Designing a minibinder against bacterioferritin

The target is bacterioferritin: MQGDPEIIEFLNEALTAELTAINQYFIHAKMCENWGYKRLAKHNYDESIDEMKDAEKVIERILYLDGVPNLQRLNSVLVGETVPEQHRLDLDLETAAVERYNRGVALAREKGDNGTAELLEHLLVGEEEHADWLESQLNVIEQVGLENYLSQHIHD

The starting binder is: DLMDKLEIVLRLEELNLTLEELDEARAELHRIADDFYNRAKANGNLTEDDRYFVMYFRIEVDQQYHRIYKMIEAQ

This is the structural model for those sequences.
Amino acid sequence: MQGDPEIIEFLNEALTAELTAINQYFIHAKMCENWGYKRLAKHNYDESIDEMKDAEKVIERILYLDGVPNLQRLNSVLVGETVPEQHRLDLDLETAAVERYNRGVALAREKGDNGTAELLEHLLVGEEEHADWLESQLNVIEQVGLENYLSQHIHD
Amino acid sequence: DLMDKLEIVLRLEELNLTLEELDEARAELHRIADDFYNRAKANGNLTEDDRYFVMYFRIEVDQQYHRIYKMIEAQ
Repeated sequence: MQGDPEIIEFLNEALTAELTAINQYFIHAKMCENWGYKRLAKHNYDESIDEMKDAEKVIERILYLDGVPNLQRLNSVLVGETVPEQHRLDLDLETAAVERYNRGVALAREKGDNGTAELLEHLLVGEEEHADWLESQLNVIEQVGLENYLSQHIHD
Repeated sequence: DLMDKLEIVLRLEELNLTLEELDEARAELHRIADDFYNRAKANGNLTEDDRYFVMYFRIEVDQQYHRIYKMIEAQ
């Protein structure tokens, strides 16, 4: 199907962001594993896999619209040197993703591309769930202290 | 395993490869991904997560290849 050029451009912006998140969450997973926080490592790895699933859906939509997926572009991958820093950097990505997908849904509805809008609404909910989890973790760290928080994440 | 190879891919620039070596590394990394996928599939051990990870691995190899290629060309 011949897609709207603005929709294809947006989907490629989203794809760039998805690929960036995959890398950042994967690196954070390996760092947590190296530090012995196996529960956090598993969570970060699972989130990286979820972003991979989202990237595939975005690629498939671009191809359906006769667009060309841009797989050669990344935004900055930011690596946290501590768990709270990692959570804050990841929350920044998720917050940007929520804003981006809300903007994309509005664009898709404006263009009458309801199929893209439905995809983006689904992806938006996933990003909101991850952002909520990250916010809650940062709050728990503040309430119980970092060392107590980390002790709960050694065993998965 | 393929996860350990991805760590190498993410640090590929640090190897200071020539363009010829970069081409060879790209080909070898894709062959490693193909071998992993084909063995897991043949043995009935290919999980859905593995399929997504192999997809991402191939994408990341090409992303690092193109980024490093552009850096070398710019010199």

Every structure and every verdict on binding here comes from computational prediction, with nothing measured.

Problem. Our template, the best design so far, is at first the starting binder. Does changing its glutamate 7 to tyrosine, aspartate 49 to methionine and tyrosine 56 to phenylalanine give the target a stronger predicted partner?

Solution. No, a weaker one is predicted. In the template, binder Glu7 forms a salt bridge with target Lys30, binder Tyr56 hydrogen-bonds to target Asn23, and binder Asp49 only grazes the surface. The new side chains cannot keep both polar links, but the candidate has no reliable placement, and no single substitution can be blamed.

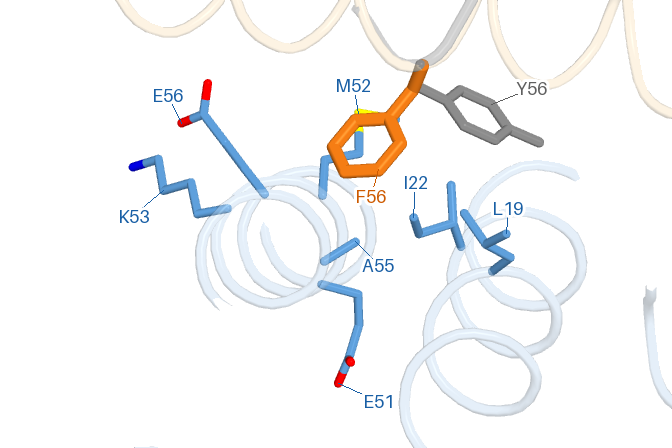
Tyrosine 56 to phenylalanine, overlaid on the template, with the old side chain gray, the new one orange and target residues including Ile22 and Met52 blue. Each close-up shows one of several predicted models, with close polar atoms joined by dashes; the text goes by what most predictions agree on, which may be fewer bonds.

Problem. Does tyrosine 52 to histidine reduce the binder's predicted hold on the target?

Solution. Yes, the predicted hold is reduced. Binder Tyr52 lies against target Met52, Lys53 and Glu56 and hydrogen-bonds to that glutamate. Histidine's position is uncertain, but its shorter ring probably cannot supply both the packing and the bond.

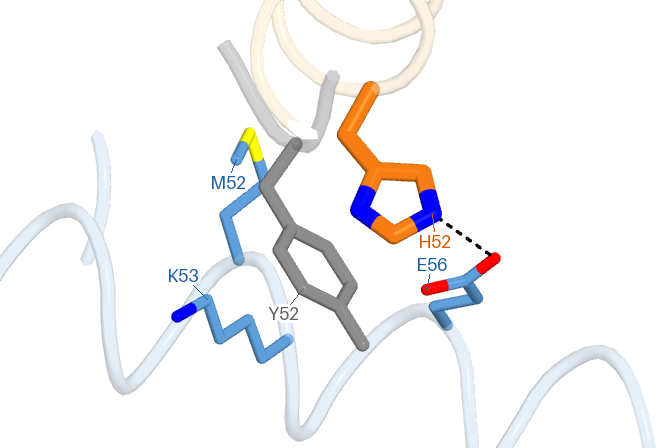
Tyrosine 52 to histidine, beside target Met52, Lys53 and Glu56.

Problem. Suppose we could order a candidate changing methionine 3 to valine and leucine 10 to tyrosine. Should we expect better or worse binding?

Solution. Worse; predicted binding drops. Both original residues touch target Phe26, and binder Met3 also reaches target Tyr45. Valine may be too short or tyrosine too bulky, though no dependable structure emerges to tell us.

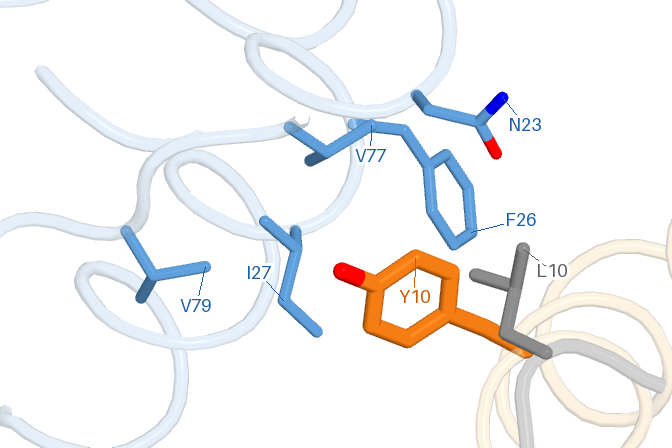
Leucine 10 to tyrosine, near target Asn23, Phe26 and Ile27.

Problem. Do leucine 6 to alanine, tyrosine 52 to methionine and glutamate 60 to tyrosine strengthen modelled binding?

Solution. No, modelled binding gets weaker. These substitutions shrink a side chain touching target Phe26 and replace the hydrogen-bond partners of target Glu56 and Asn23. Any of the three could matter, and the new contacts remain unresolved.

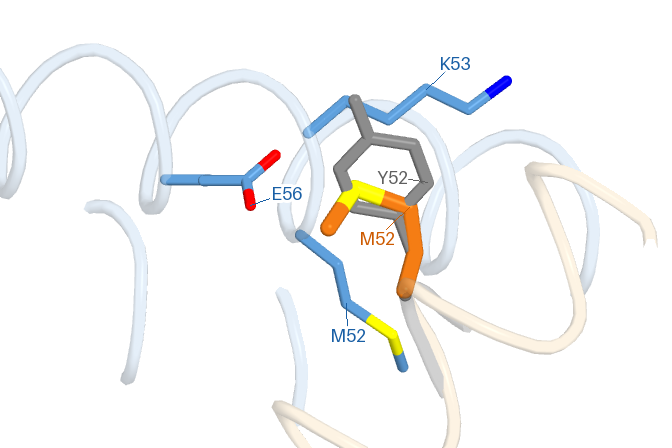
Tyrosine 52 to methionine, with target Met52, Lys53 and Glu56.

Problem. Can you tell whether leucine 6 to methionine with glutamate 7 to leucine makes a stronger predicted partner?

Solution. Yes, a far stronger one is predicted, and it becomes the template. Binder Met6 keeps the contact with target Phe26, while binder Leu7 trades the salt bridge for packing against target Phe26 and Lys30. Binder Leu10, Phe53 and Tyr56 also gain contacts with target Ile27, Tyr45 and Phe26, respectively. Fuller nonpolar cover around that phenylalanine plausibly outweighs the lost charge pair, though the credit belongs to both substitutions together.

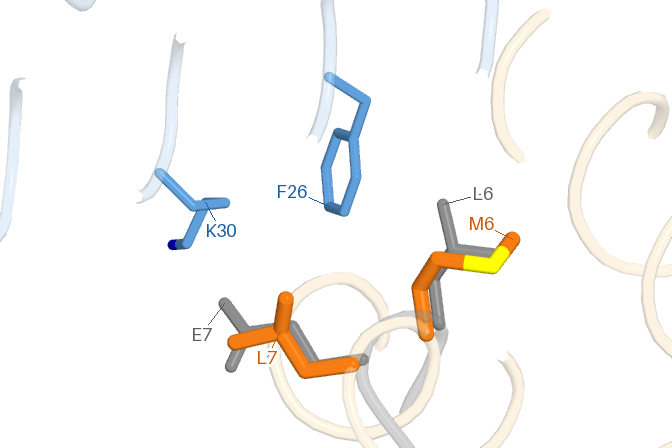
Leucine 6 to methionine and glutamate 7 to leucine, beside target Phe26 and Lys30.

Problem. Does methionine 55 to lysine loosen the computed hold?

Solution. Yes, the computed hold loosens. Binder Met55 rests against target Met52 and Glu56, whereas lysine forms a salt bridge with that glutamate. Binder Glu48 and Asp49 also pair with target Lys53, but binder Tyr56 loses packing against target Asn23 and Phe26. Here the added salt bridges apparently fail to repay the lost packing.

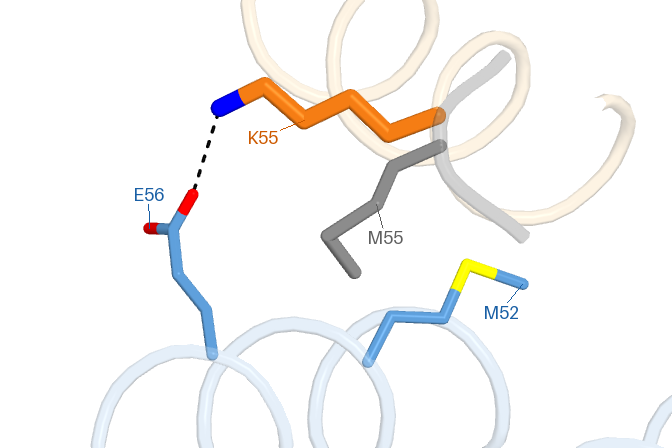
Methionine 55 to lysine, with target Met52 and Glu56.

Problem. Consider aspartate 49 to glutamine, tyrosine 56 to methionine and isoleucine 59 to threonine. Is this candidate predicted to bind better or worse than the template?

Solution. Far worse; predicted binding falls sharply, leaving no trustworthy arrangement. In the template, binder Tyr56 touches target Ile22, Asn23, Phe26 and Met52, and binder Ile59 touches target Leu19 and Leu71. Losing the ring and putting polar threonine beside leucines may cost more than is saved by relieving the repulsion between binder Asp49 and target Asp46.

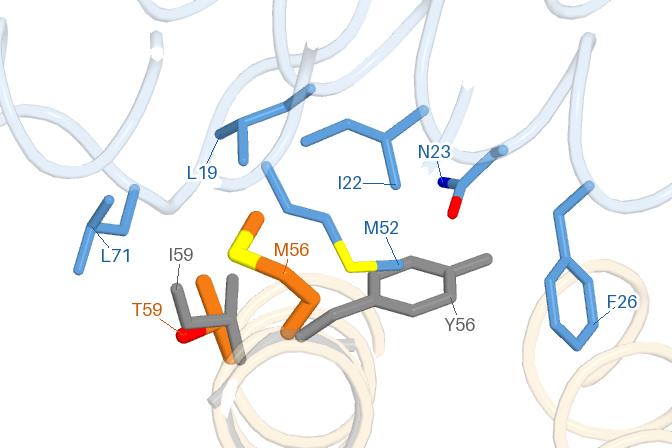
Tyrosine 56 to methionine and isoleucine 59 to threonine, near target Leu19, Ile22, Asn23 and Leu71.

Problem. Does tyrosine 56 to phenylalanine, on its own, strengthen predicted binding?

Solution. No, predicted binding weakens. The ring still meets target Ile22, Asn23 and Met52, but it loses contact with target Phe26 and has no hydroxyl to bond to the asparagine. A new salt bridge between binder Asp49 and target Lys53 seems insufficient compensation in this template.

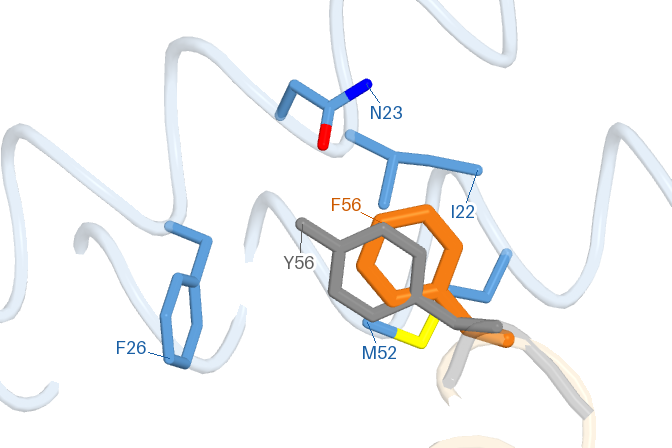
Tyrosine 56 to phenylalanine, among target Ile22, Asn23, Phe26 and Met52.

Problem. Would methionine 3 to glutamine be expected to give the target a stronger partner?

Solution. Yes, a stronger partner is expected, and it becomes the template. Binder Gln3 preserves methionine's packing against target Phe26 and Tyr45 and adds hydrogen bonds to target Lys30 and Tyr45. Similar reach with a polar tip probably explains the gain, even though binder Tyr56 loses contact with target Phe26.

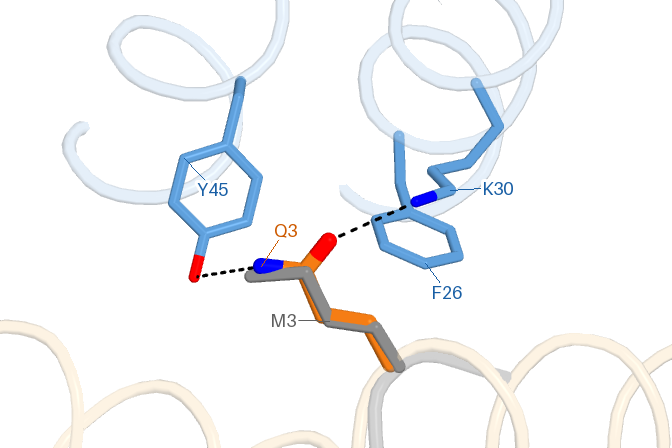
Methionine 3 to glutamine, beside target Phe26, Lys30 and Tyr45.

Problem. Does glutamate 21 to glutamine reduce the modelled hold?

Solution. No, the modelled hold is essentially unaffected, so the template stays. This position lies on the binder's second helix, where neither side chain makes lasting contact with the target.

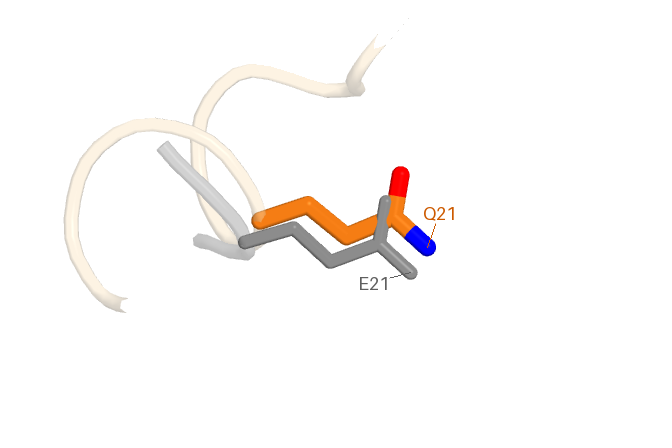
Glutamate 21 to glutamine, with no target residue near enough to draw.

Problem. If we ordered the candidate changing glutamate 20 to aspartate, should we expect better or worse binding?

Solution. Neither; predicted binding is about the same, and we keep the template. Neither side chain steadily touches the target from this second-helix position. Elsewhere, binder Gln63 gains packing against target Leu71, while binder His66 loses its hydrogen bond to target Gln72.

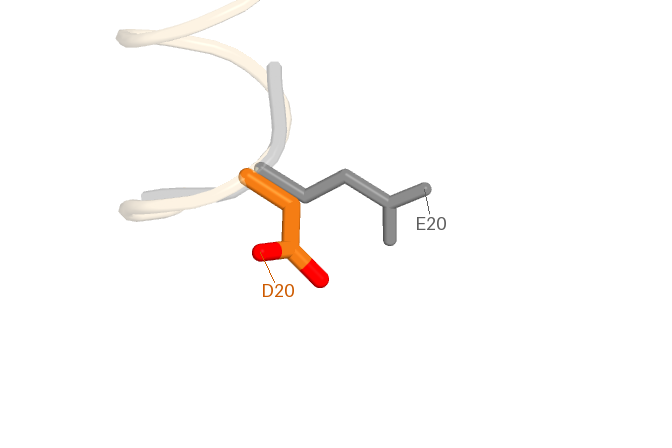
Glutamate 20 to aspartate, with no target residue within drawing range.

Problem. Does methionine 55 to tyrosine strengthen computed binding?

Solution. No, computed binding gets weaker. Tyrosine keeps the contact with target Glu56 but exchanges target Met52 for target Ile59. The rigid ring may suit this spot less well than a flexible chain.

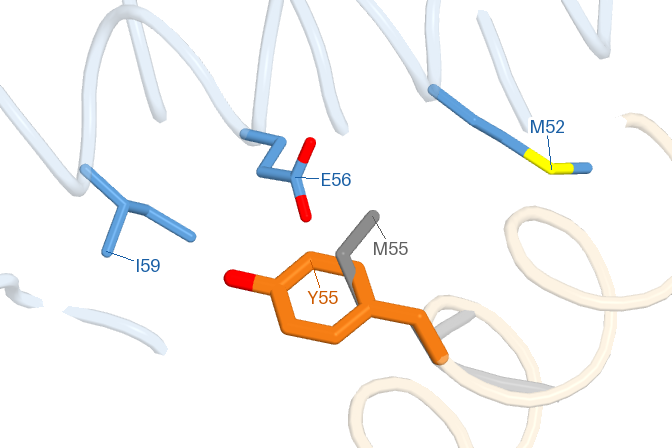
Methionine 55 to tyrosine, near target Met52, Glu56 and Ile59.

Problem. Do arginine 26 to glutamine, methionine 55 to lysine and tyrosine 56 to phenylalanine together make a stronger predicted partner?

Solution. Yes, the predicted partner is stronger, and all three enter the template. Binder Lys55 trades methionine's packing for a salt bridge to target Glu56, which binder Arg51 relinquishes. Binder Phe56 leaves target Asn23, keeps target Ile22 and Met52, and gains target Leu19 and Ala55, a nonpolar setting suited to a ring without a hydroxyl. Binder position 26 has no stable target contact before or after.

Notice that the substitutions at 55 and 56 each lower predicted binding when made alone on an earlier template. They may cooperate, but binder Gln3 and Gln26 are now present too, so the cause is not isolated.

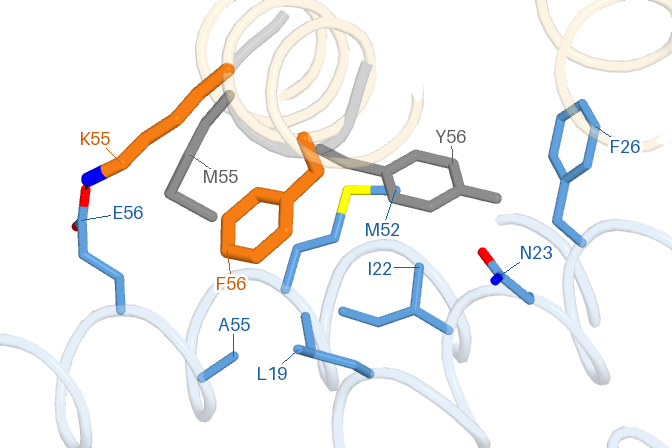
Methionine 55 to lysine and tyrosine 56 to phenylalanine, with target Leu19, Ile22, Met52, Ala55 and Glu56.

Problem. Do glutamine 3 to phenylalanine and phenylalanine 53 to isoleucine reduce the predicted hold?

Solution. Yes, the predicted hold is greatly reduced. Binder Phe3 touches target Phe26, Lys30 and Tyr45 but cannot make glutamine's hydrogen bond to the lysine. Binder Ile53 retains target Tyr45 and Ile49 while losing target Phe26 and Met52. Either the missing bond or the shorter reach could be responsible, or both.

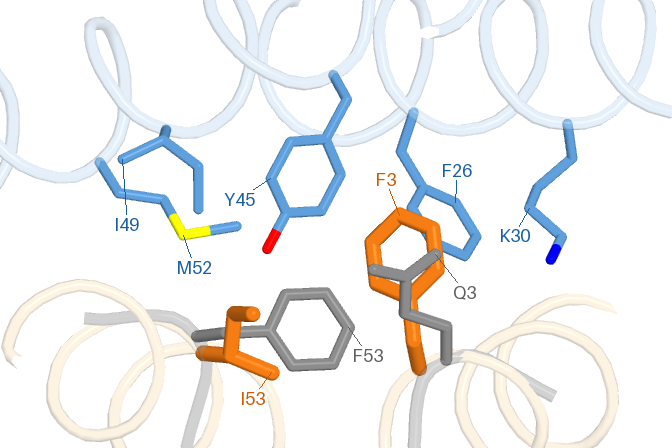
Glutamine 3 to phenylalanine and phenylalanine 53 to isoleucine, among target Phe26, Lys30, Tyr45, Ile49 and Met52.

Problem. Take methionine 6 to phenylalanine, phenylalanine 53 to aspartate and isoleucine 59 to phenylalanine. Is modelled binding better or worse?

Solution. Far worse; modelled binding drops steeply, and the binder cannot be placed with confidence. Aspartate would put a charge where binder Phe53 meets target Phe26, Tyr45, Ile49 and Met52, a likely penalty. The new rings at binder positions 6 and 59 might also crowd target Phe26 and Leu71, which the original residues touch.

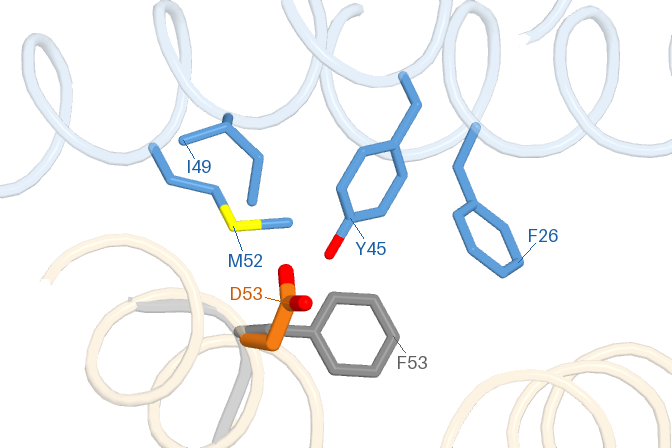
Phenylalanine 53 to aspartate, overlaid on the template, near target Phe26, Tyr45, Ile49 and Met52.

Problem. Does glutamate 60 to asparagine strengthen predicted binding?

Solution. Yes, predicted binding strengthens, and this candidate becomes the template. Both side chains hydrogen-bond to target Asn23, so the contacts do not explain the gain. Perhaps a neutral amide is easier than a charged carboxylate to shield from water.

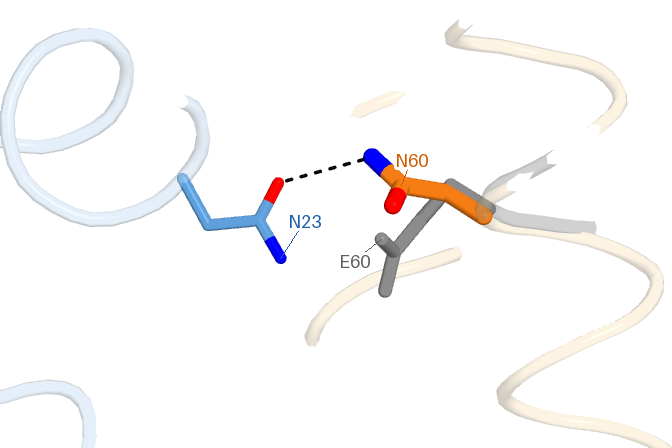
Glutamate 60 to asparagine, beside target Asn23.

Problem. Would aspartate 4 to glutamine with aspartate 49 to phenylalanine give the target a stronger predicted partner?

Solution. No, a far weaker one is predicted, with no reliable placement. Binder Asp4 only brushes target Lys30. Binder Asp49, although near the like charge of target Asp46, touches target Ile49 and forms a salt bridge with target Lys53. Replacing that bridge with a bulky ring may hurt, but the two substitutions are not tested separately.

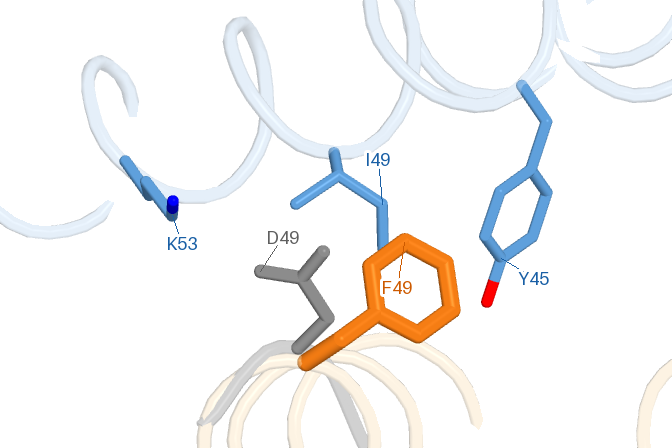
Aspartate 49 to phenylalanine, overlaid on the template, near target Tyr45, Ile49 and Lys53.

The best design carries Gln3, Met6, Leu7, Gln26, Lys55, Phe56 and Asn60. Its interface is confidently modelled, and it is predicted to bind far better than the starting binder.

Its sequence is: DLQDKMLIVLRLEELNLTLEELDEAQAELHRIADDFYNRAKANGNLTEDDRYFVKFFRINVDQQYHRIYKMIEAQ

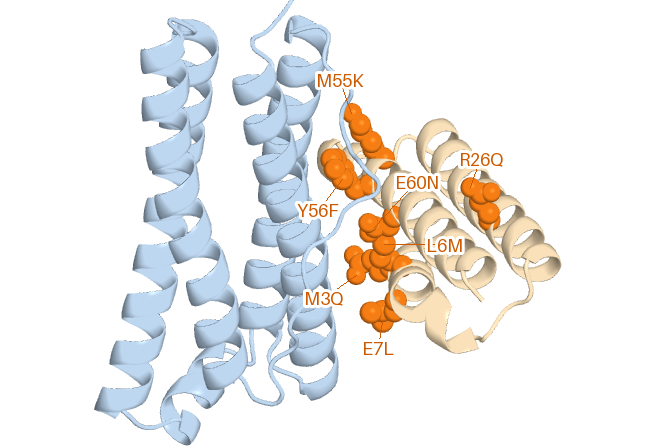
The whole final complex, with the target pale blue, the binder pale orange and side chains that differ from the start as orange spheres.

What, then, does this target want? On the binder's first helix, the predictions favor nonpolar side chains around target Phe26, supplied by binder Met6, Leu7 and Leu10. Beside them, they favor a glutamine at position 3, which both packs and hydrogen-bonds to target Lys30.

On the third helix, they favor three aromatic rings: binder Tyr52 bonding to target Glu56, binder Phe53 spanning target Phe26, Tyr45, Ile49 and Met52, and binder Phe56 against the nonpolar patch around target Leu19 and Ile22. Binder Asp49 and Lys55 supply opposite charges to target Lys53 and Glu56, and neutral binder Asn60 suits target Asn23. Binder Ile59 covers target Leu71, while binder Gln63 and His66, never varied here, hydrogen-bond to the target loop at Leu71 and Gln72.

The predictions discourage histidine at binder position 52, tyrosine at 55, and combinations that remove the ring at 53 or 56, while small changes at 20 and 21 offer little. They favor binder Lys55 and Phe56 only in the combination that includes Gln3 and Gln26, so those are best carried forward together.